A nanobody against the Cas6 C-terminal domain

The nanobody covers a surface made largely of β-strands and loops, where hydrophobic side chains lie among charged ones. This surface belongs to a CRISPR-associated Cas6 C-terminal domain-containing protein from Eubacteriales.

Target sequence: MAQHFKKYLCDEKTEYLKSLTIEEKTLPKKHIEKIYSITPCVIKTAMGYWKGNLSLDDYENRIKSNLIKKYNQFLQTEIDENFPIYNFIAFDNKKPVSTVVKDVELLGDKVTLVISDDEESQKLAYLALGTGIGESNSRGCGFVNFRYL

Starting nanobody: QVQLVESGGGLVQAGGSLRLSCAASERIDDTYIMGWFRQAPGKEREFVAAISWSNGRTDYADSVKGRFTISRDNNKNTISLQMNSLKPEDTAVYYCAAGDIFAGGSYDDWFTHWGQGTQVTVSS

Folding the sequences together gives this model.
Amino acid sequence: MAQHFKKYLCDEKTEYLKSLTIEEKTLPKKHIEKIYSITPCVIKTAMGYWKGNLSLDDYENRIKSNLIKKYNQFLQTEIDENFPIYNFIAFDNKKPVSTVVKDVELLGDKVTLVISDDEESQKLAYLALGTGIGESNSRGCGFVNFRYL
Amino acid sequence: QVQLVESGGGLVQAGGSLRLSCAASERIDDTYIMGWFRQAPGKEREFVAAISWSNGRTDYADSVKGRFTISRDNNKNTISLQMNSLKPEDTAVYYCAAGDIFAGGSYDDWFTHWGQGTQVTVSS
Repeated sequence: MAQHFKKYLCDEKTEYLKSLTIEEKTLPKKHIEKIYSITPCVIKTAMGYWKGNLSLDDYENRIKSNLIKKYNQFLQTEIDENFPIYNFIAFDNKKPVSTVVKDVELLGDKVTLVISDDEESQKLAYLALGTGIGESNSRGCGFVNFRYL
Repeated sequence: QVQLVESGGGLVQAGGSLRLSCAASERIDDTYIMGWFRQAPGKEREFVAAISWSNGRTDYADSVKGRFTISRDNNKNTISLQMNSLKPEDTAVYYCAAGDIFAGGSYDDWFTHWGQGTQVTVSS
């Protein structure tokens, strides 16, 4: 499962991002209200699981910076970080969620992000549908689903 | 357990203003989101506005954006909703709600504490 999933993510992510660019120009844009994890969102630290090692503010900055880097890399842009992406985060899990990749346990979370209404944040939310959020996406972490307004 | 008590509801003419308040029975942790919902007769409860307790970020339903302002007072352990340019369509029972971002739960159920509600009636 993990190897098949990794291959799918890599290949489909590239084609999805190309498709997203075309559809952005040709389809009505609906605003995304929320995105939420369907596989654990992972933010790695030198000490392991983030809680107790990062502040919530640092954790959120890692989520946002990671997504902006993905946007800039895939679309070959250098967007500013002066927009919120999301207004609220909630953790749907009470305990860390474990996943094992190549005999390494990664601990992550099931998060819900309430997406901001501005154009830049919406673009990042649409990107996240293809790339996922957080780290280790190629290992199956951080995949999301969404709900429109 | 946290109890929420709304106040400030009443009867007001269209175009008028009203300010709702919600007091929490104990100190609210920085991990909370608080907000306002409303329910008109025969309709489902709908989101109005929310605010993060820690950093003050806000969100609003499209129907109230630009007219309503949510705010918090950490010292008084309250949130408020300033409602301006009121319309008859704003008539509803308004509920204060709160949820801990770490309490867990489903995507749709993260507000776990609810007040009893306060009636707002906007006459034409």

All structures and binding changes are computed rather than measured. Numbering is sequential along each chain and follows no antibody scheme. Each round makes substitutions in the best nanobody so far, called the template.

The first round makes Thr58Arg in CDR2 and Ser106Arg in CDR3. The threonine grazes target Asn87 and Phe88, and the serine grazes target Asp92. In this variant, predicted recognition of the target is better, and it becomes the template. Both arginines remain equally peripheral, so the contacts leave the gain unexplained.

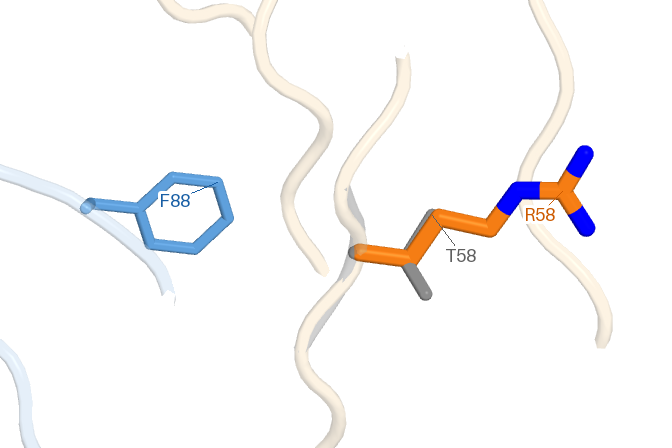
Thr58Arg beside target Phe88, with the old side chain gray, the new one orange and the target blue. Each close-up shows one of several predicted models, with close polar atoms joined by dashes; some don't hold up in repeat predictions, and the text doesn't count them.

Tyr107Val and Asp108Tyr replace a ring resting on target Tyr36 and Thr112 and a carboxylate paired with target Arg147. Once both are present, modelled affinity is lower. Val107 meets target Lys34 and Thr112, while Tyr108 only skims the surface. Losing the aromatic packing, the salt bridge or both is the likely cost.

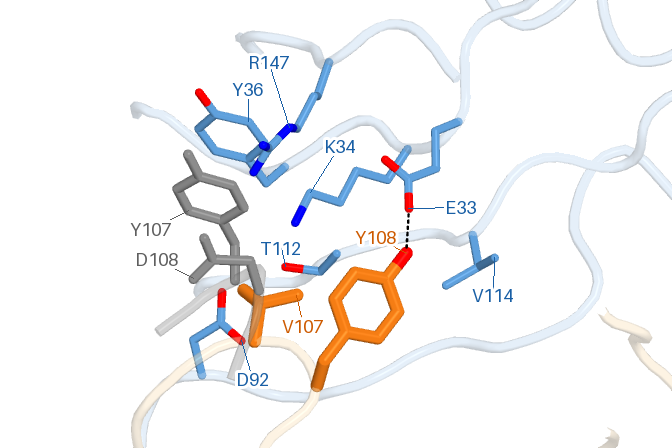
Tyr107Val and Asp108Tyr among target Lys34, Tyr36, Thr112 and Arg147.

Ile33Glu alters a CDR1 contact with target Phe88, while Tyr107Leu removes the ring against target Tyr36 and Thr112. Under this pair, interaction is predicted to be strongly disfavoured. No reliable binding geometry emerges, although a charge beside Phe88 is plausibly costly.

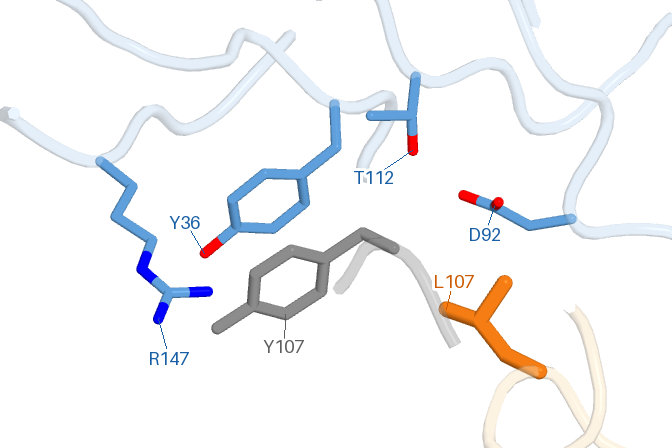
Tyr107Leu, overlaid on the template pose, with target Tyr36 and Thr112.

Ala103Pro changes a residue brushing target Lys94, and Tyr107Phe takes the hydroxyl from the same tyrosine. Predicted recognition is poorer. Pro103 stays marginal, and Phe107 leaves target Tyr36 and Thr112. A polar group may help seat this ring, or the proline may reshape the loop.

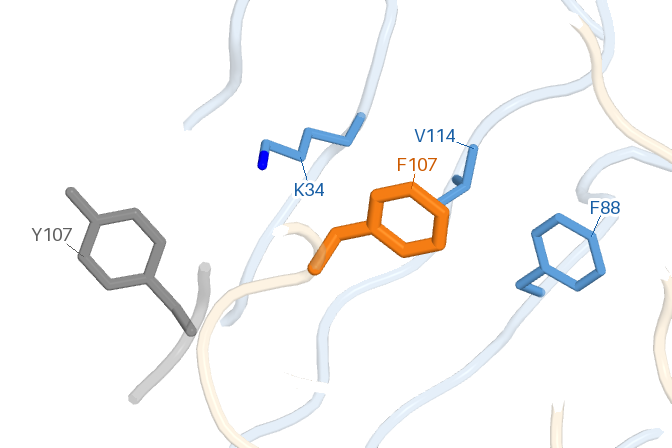
Tyr107Phe near target Lys34, Phe88 and Val114, with the template overlaid on the new pose.

Gly99Phe adds a side chain where there is no stable contact, and Tyr107His changes the ring on target Tyr36 and Thr112. With these in the sequence, computed affinity is higher, and both are carried forward. Phe99 lies against target Ala90, while His107 keeps the tyrosine's partners and adds a backbone hydrogen bond with target Lys34. Binder Trp110 also gains a hydrogen bond to target Asp92. Either the added hydrophobic surface or the compact polar ring could be responsible.

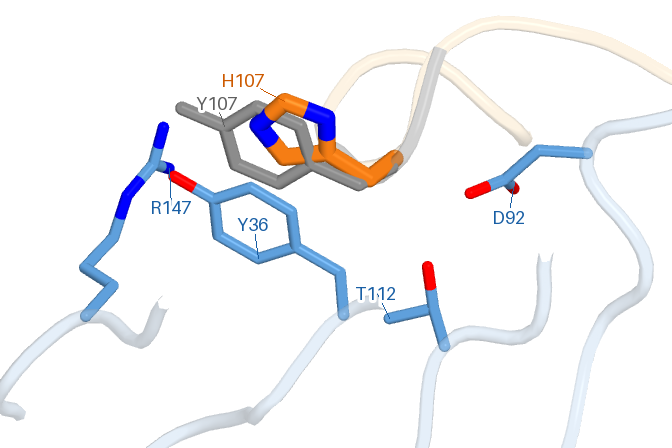
Tyr107His with target Tyr36, Asp92, Thr112 and Arg147.

Phe102Tyr and Trp110Ser come next. The phenylalanine sits against target Trp50, Lys51 and Phe91, and the tryptophan covers target Ala90, Thr112 and Val114 while bonding to Asp92. Modelled interaction is strongly disfavoured. The binder shifts, Tyr102 loses target Trp50, and Ser110 holds no lasting contact. Serine is probably too small to replace the indole, though the added hydroxyl at 102 may also hurt.

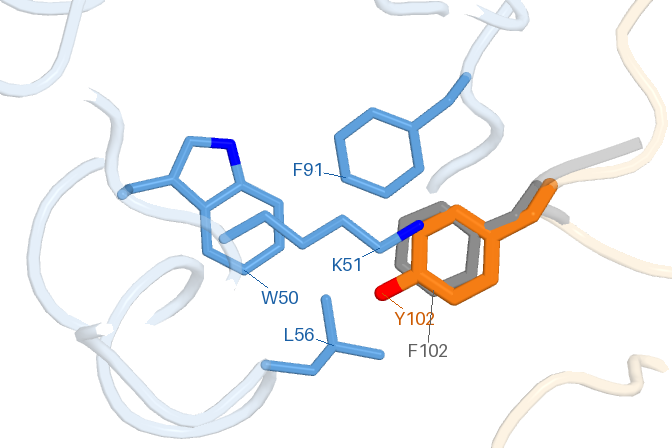
Phe102Tyr among target Trp50, Lys51, Leu56 and Phe91.

Ile101Pro replaces a side chain touching target Leu56, Ile89 and Phe91, and Asp108Gly removes the partner of target Arg147. Predicted recognition is far poorer. Pro101 keeps the main-chain hydrogen bond with target Phe91 but loses the packing, and the salt bridge disappears. Backbone pairing alone seems insufficient here.

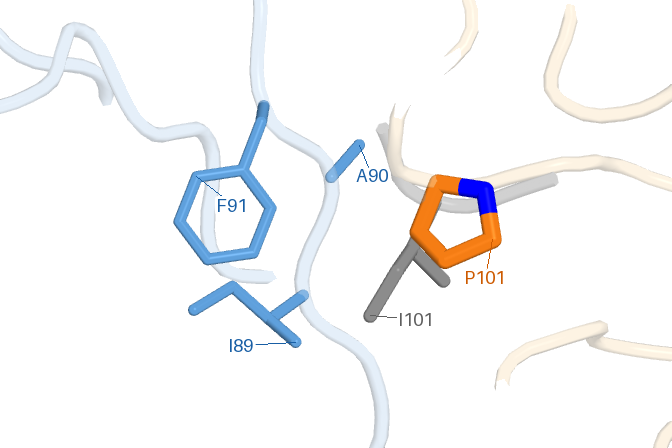
Ile101Pro by target Ile89, Ala90 and Phe91, with the template overlaid on the new pose.

Arg57Met and Gly104Asn change an arginine lying on target Pro84 and Asn87 and a glycine skirting target residues 91 to 94. Expected affinity is much lower. The model cannot place this variant with confidence, so crowding at the former glycine is only a conjecture.

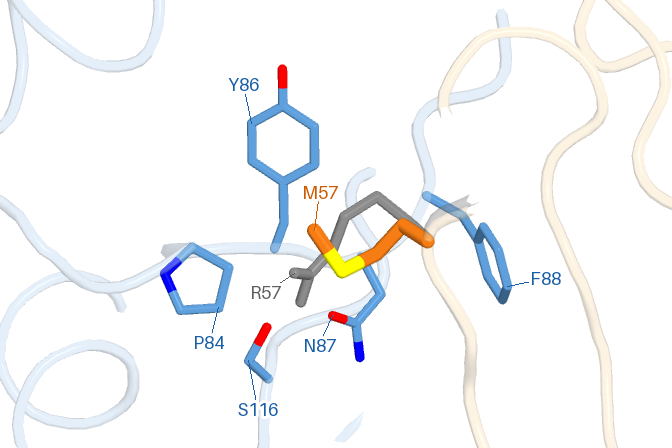
Arg57Met, overlaid on the template pose, with target Pro84, Tyr86 and Asn87.

Gly105Arg alters a residue whose backbone bonds to that of target Asp92, and Phe111Tyr one without a persistent contact. Under this variant, predicted interaction is favoured, and it becomes the template. Arg105 merely grazes target Phe91 and Asp92, and Tyr111 stays off the interface. Binder Phe102 gains target Leu56 and binder Trp110 gains target Lys34, while some contacts with target Ala90, Phe91 and Asp92 lapse. The loop may settle differently, but this exchange offers no clear explanation.

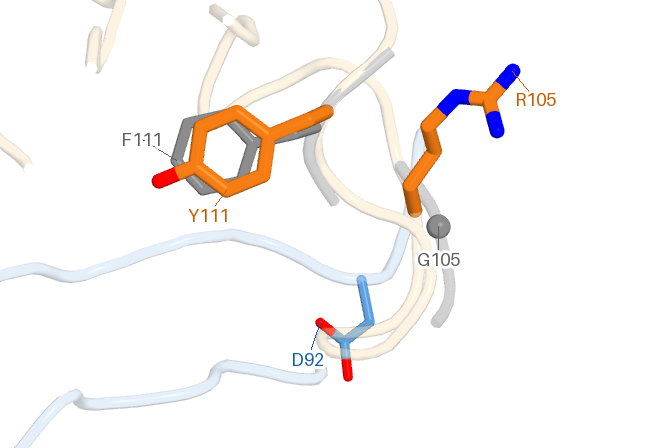
Gly105Arg and Phe111Tyr with target Asp92.

Ile51Met and Phe99Ile change residues that lightly touch target Phe88 and Ala90, respectively. Computed recognition is far poorer. Those light contacts persist, but binder Arg58 loses a backbone hydrogen bond to target Asn87, binder Lys65 its salt bridge with target Asp117, and binder Phe102 its contact with target Leu56. The damage appears indirect, perhaps through altered support for the loops.

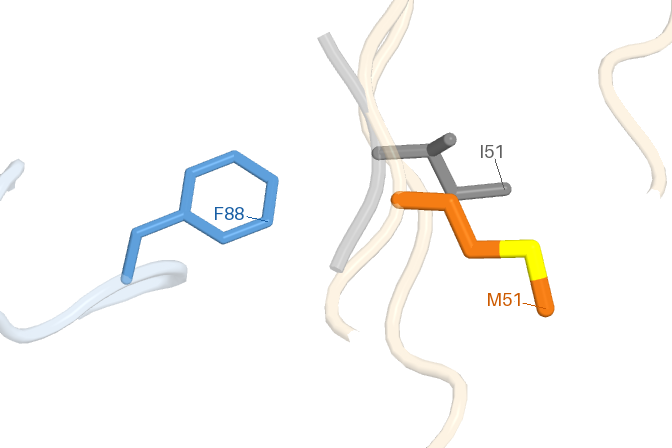
Ile51Met beside target Phe88.

Gly104Asp replaces a glycine now paired with the backbone of target Phe91, while His107Tyr restores the original ring against target Lys34, Tyr36 and Thr112. Modelled affinity is much lower. Asp104 meets target Asn93 and Lys94 but forfeits the backbone bond. Since Tyr107 keeps its partners and adds target Arg147, suspicion falls mainly on the aspartate.

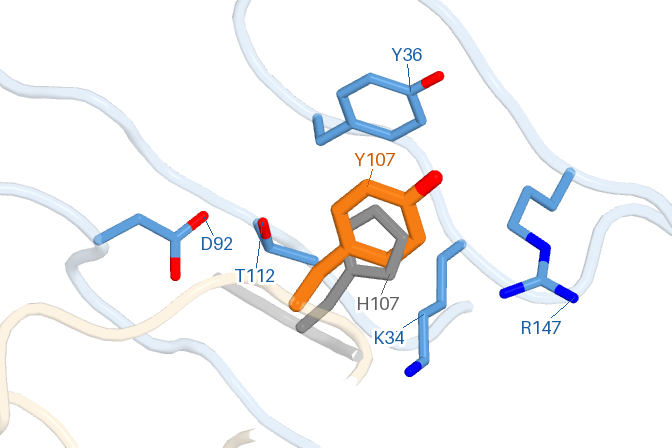
His107Tyr among target Lys34, Tyr36, Thr112 and Arg147.

Phe102Lys and Gly104Ala change the ring against target Trp50, Lys51, Leu56 and Phe91, together with that same glycine. Interaction is predicted to be strongly disfavoured. No dependable pose results, but burying a charge in this largely hydrophobic patch would probably be expensive.

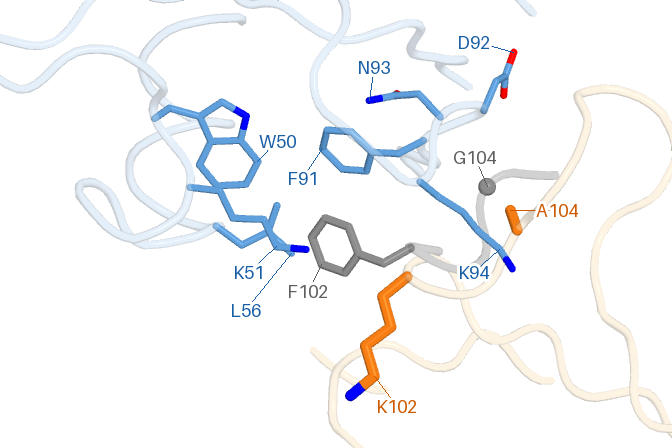
Phe102Lys and Gly104Ala, overlaid on the template pose, with target Trp50, Leu56 and Phe91.

Arg57Pro is paired with Asp59Glu. The arginine contacts target Pro84 and Asn87 and bonds to the backbone of Tyr86, while the aspartate rests on target Phe88. Predicted recognition is far poorer. Pro57 retains only Asn87, to which Glu59 adds a hydrogen bond. Proline's short reach and lack of a hydrogen-bond donor may outweigh that addition.

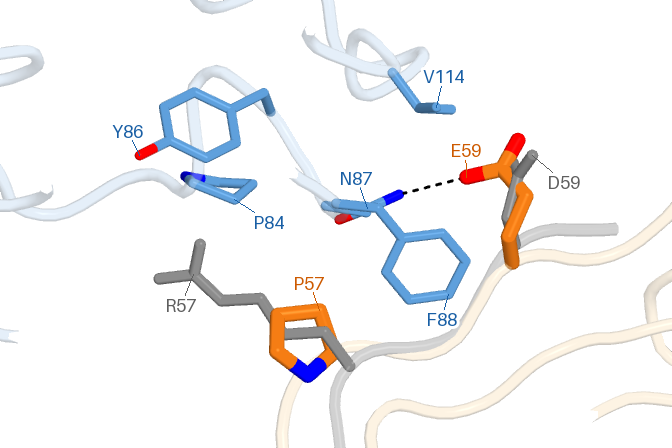
Arg57Pro and Asp59Glu with target Pro84, Tyr86, Asn87 and Phe88.

Phe102Arg and Ala103Pro revisit the ring in the target's Trp50 patch and its neighbour near target Lys94. Once both are present, expected affinity is much lower. The pose is uncertain, but the result resembles that with lysine and suggests that position 102 needs a nonpolar group.

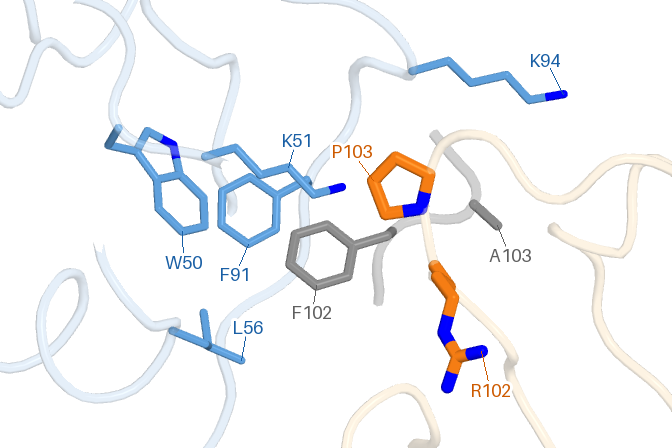
Phe102Arg and Ala103Pro, overlaid on the template pose, with target Trp50, Phe91 and Lys94.

Arg58Trp changes the residue with a backbone bond to target Asn87, and Ile101Met the one now lying on target Ile89 and Ala90. Modelled interaction is disfavoured. Trp58 loses the bond, while Met101 trades target Ile89 for Leu56 and keeps its backbone pairing. A salt bridge gained between binder Arg57 and target Glu60 apparently fails to compensate.

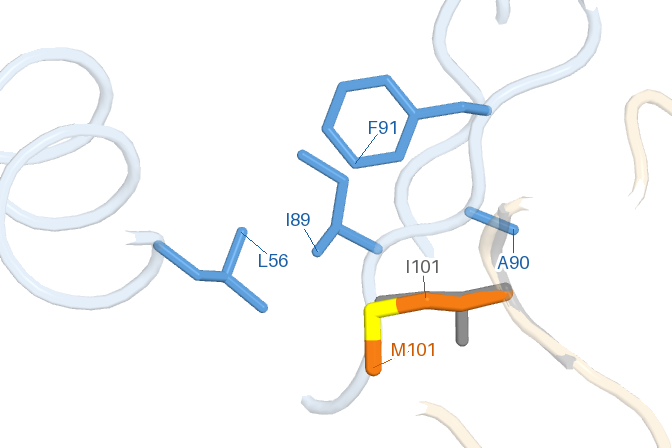
Ile101Met among target Leu56, Ile89, Ala90 and Phe91.

Ile51Ala and Arg105Trp replace residues in glancing contact, the first with target Phe88 and the second with target Phe91 and Asp92. Computed recognition is far poorer. Trp105 spreads across target Lys34, Ala90, Asp92 and Thr112, and CDR2 gains bonds to target Glu60, yet the links from binder Arg58 and Lys65 break. The bulky ring or the shortened residue 51 may disturb how the nanobody sits.

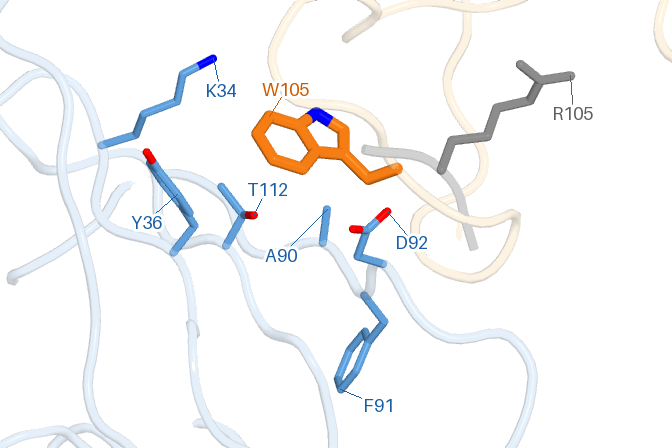
Arg105Trp among target Lys34, Ala90, Asp92 and Thr112.

Asp59Phe and Ile101Trp enlarge the residues on target Phe88 and on target Ile89 and Ala90, respectively. Predicted affinity is much lower. No trustworthy arrangement is found, possibly because the rings cannot fit against the target strand.

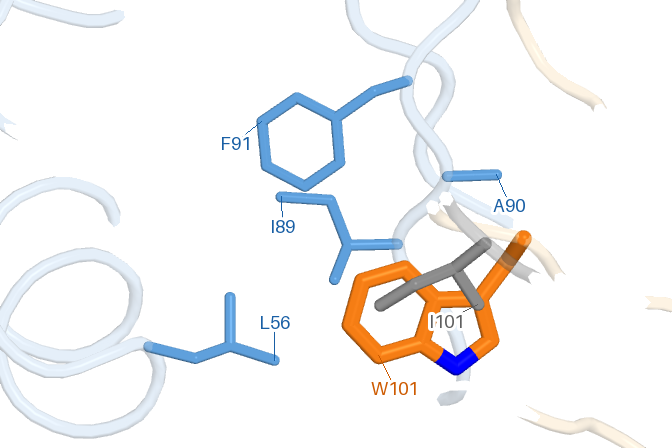
Ile101Trp, overlaid on the template pose, with target Ile89, Ala90 and Phe91.

Ile33Leu and Asp59Thr alter residues that both lean on target Phe88. Interaction is expected to be strongly disfavoured. Both replacements still reach that ring, and Thr59 bonds to target Asn87, but binder Arg58 loses its bond there and binder Trp110 leaves target Lys34. These modest changes explain the large drop poorly, though exact shape around Phe88 may matter.

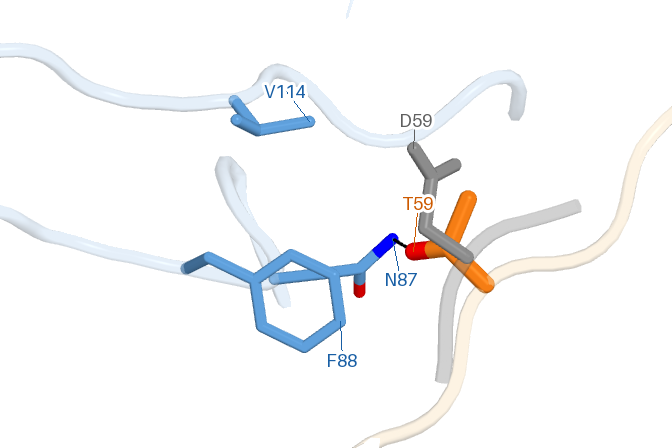
Asp59Thr with target Asn87, Phe88 and Val114.

The best design combines Thr58Arg, Gly99Phe, Gly105Arg, Ser106Arg, Tyr107His and Phe111Tyr. It is predicted to bind far better than the starting nanobody, through a confidently modelled interface.

Final sequence: QVQLVESGGGLVQAGGSLRLSCAASERIDDTYIMGWFRQAPGKEREFVAAISWSNGRRDYADSVKGRFTISRDNNKNTISLQMNSLKPEDTAVYYCAAFDIFAGRRHDDWYTHWGQGTQVTVSS

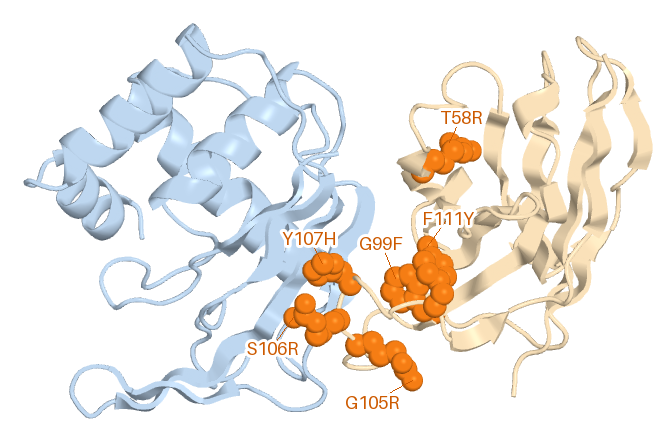
The final complex, with the target pale blue, the binder pale orange and the substituted side chains as orange spheres.

The predictions favour a binder that follows the target from Asn87 to Phe91. Binder Ile33, Ala50, Ser52 and Asp59 surround target Phe88, while binder Arg57 and Arg58 supply hydrogen bonds beside it. In CDR3, a branched hydrophobic residue at 101 and glycine at 104 pair with the backbone of target Phe91. Position 102 suits a nonpolar ring against target Trp50 and Phe91, position 107 a polar ring on target Tyr36 and Thr112, and position 110 a broad aromatic over target Ala90 and Val114. Binder Lys65 complements target Asp117.

The predictions discourage charge at binder positions 33 and 102, side chains at 104, proline at 57, 101 or 103, and changes to Ile51, Asp59 or Asp108. Because every substitution is tested in a pair, these preferences remain inferences. Overall, they favour preserving the existing packing and backbone pairing over adding contacts at their expense.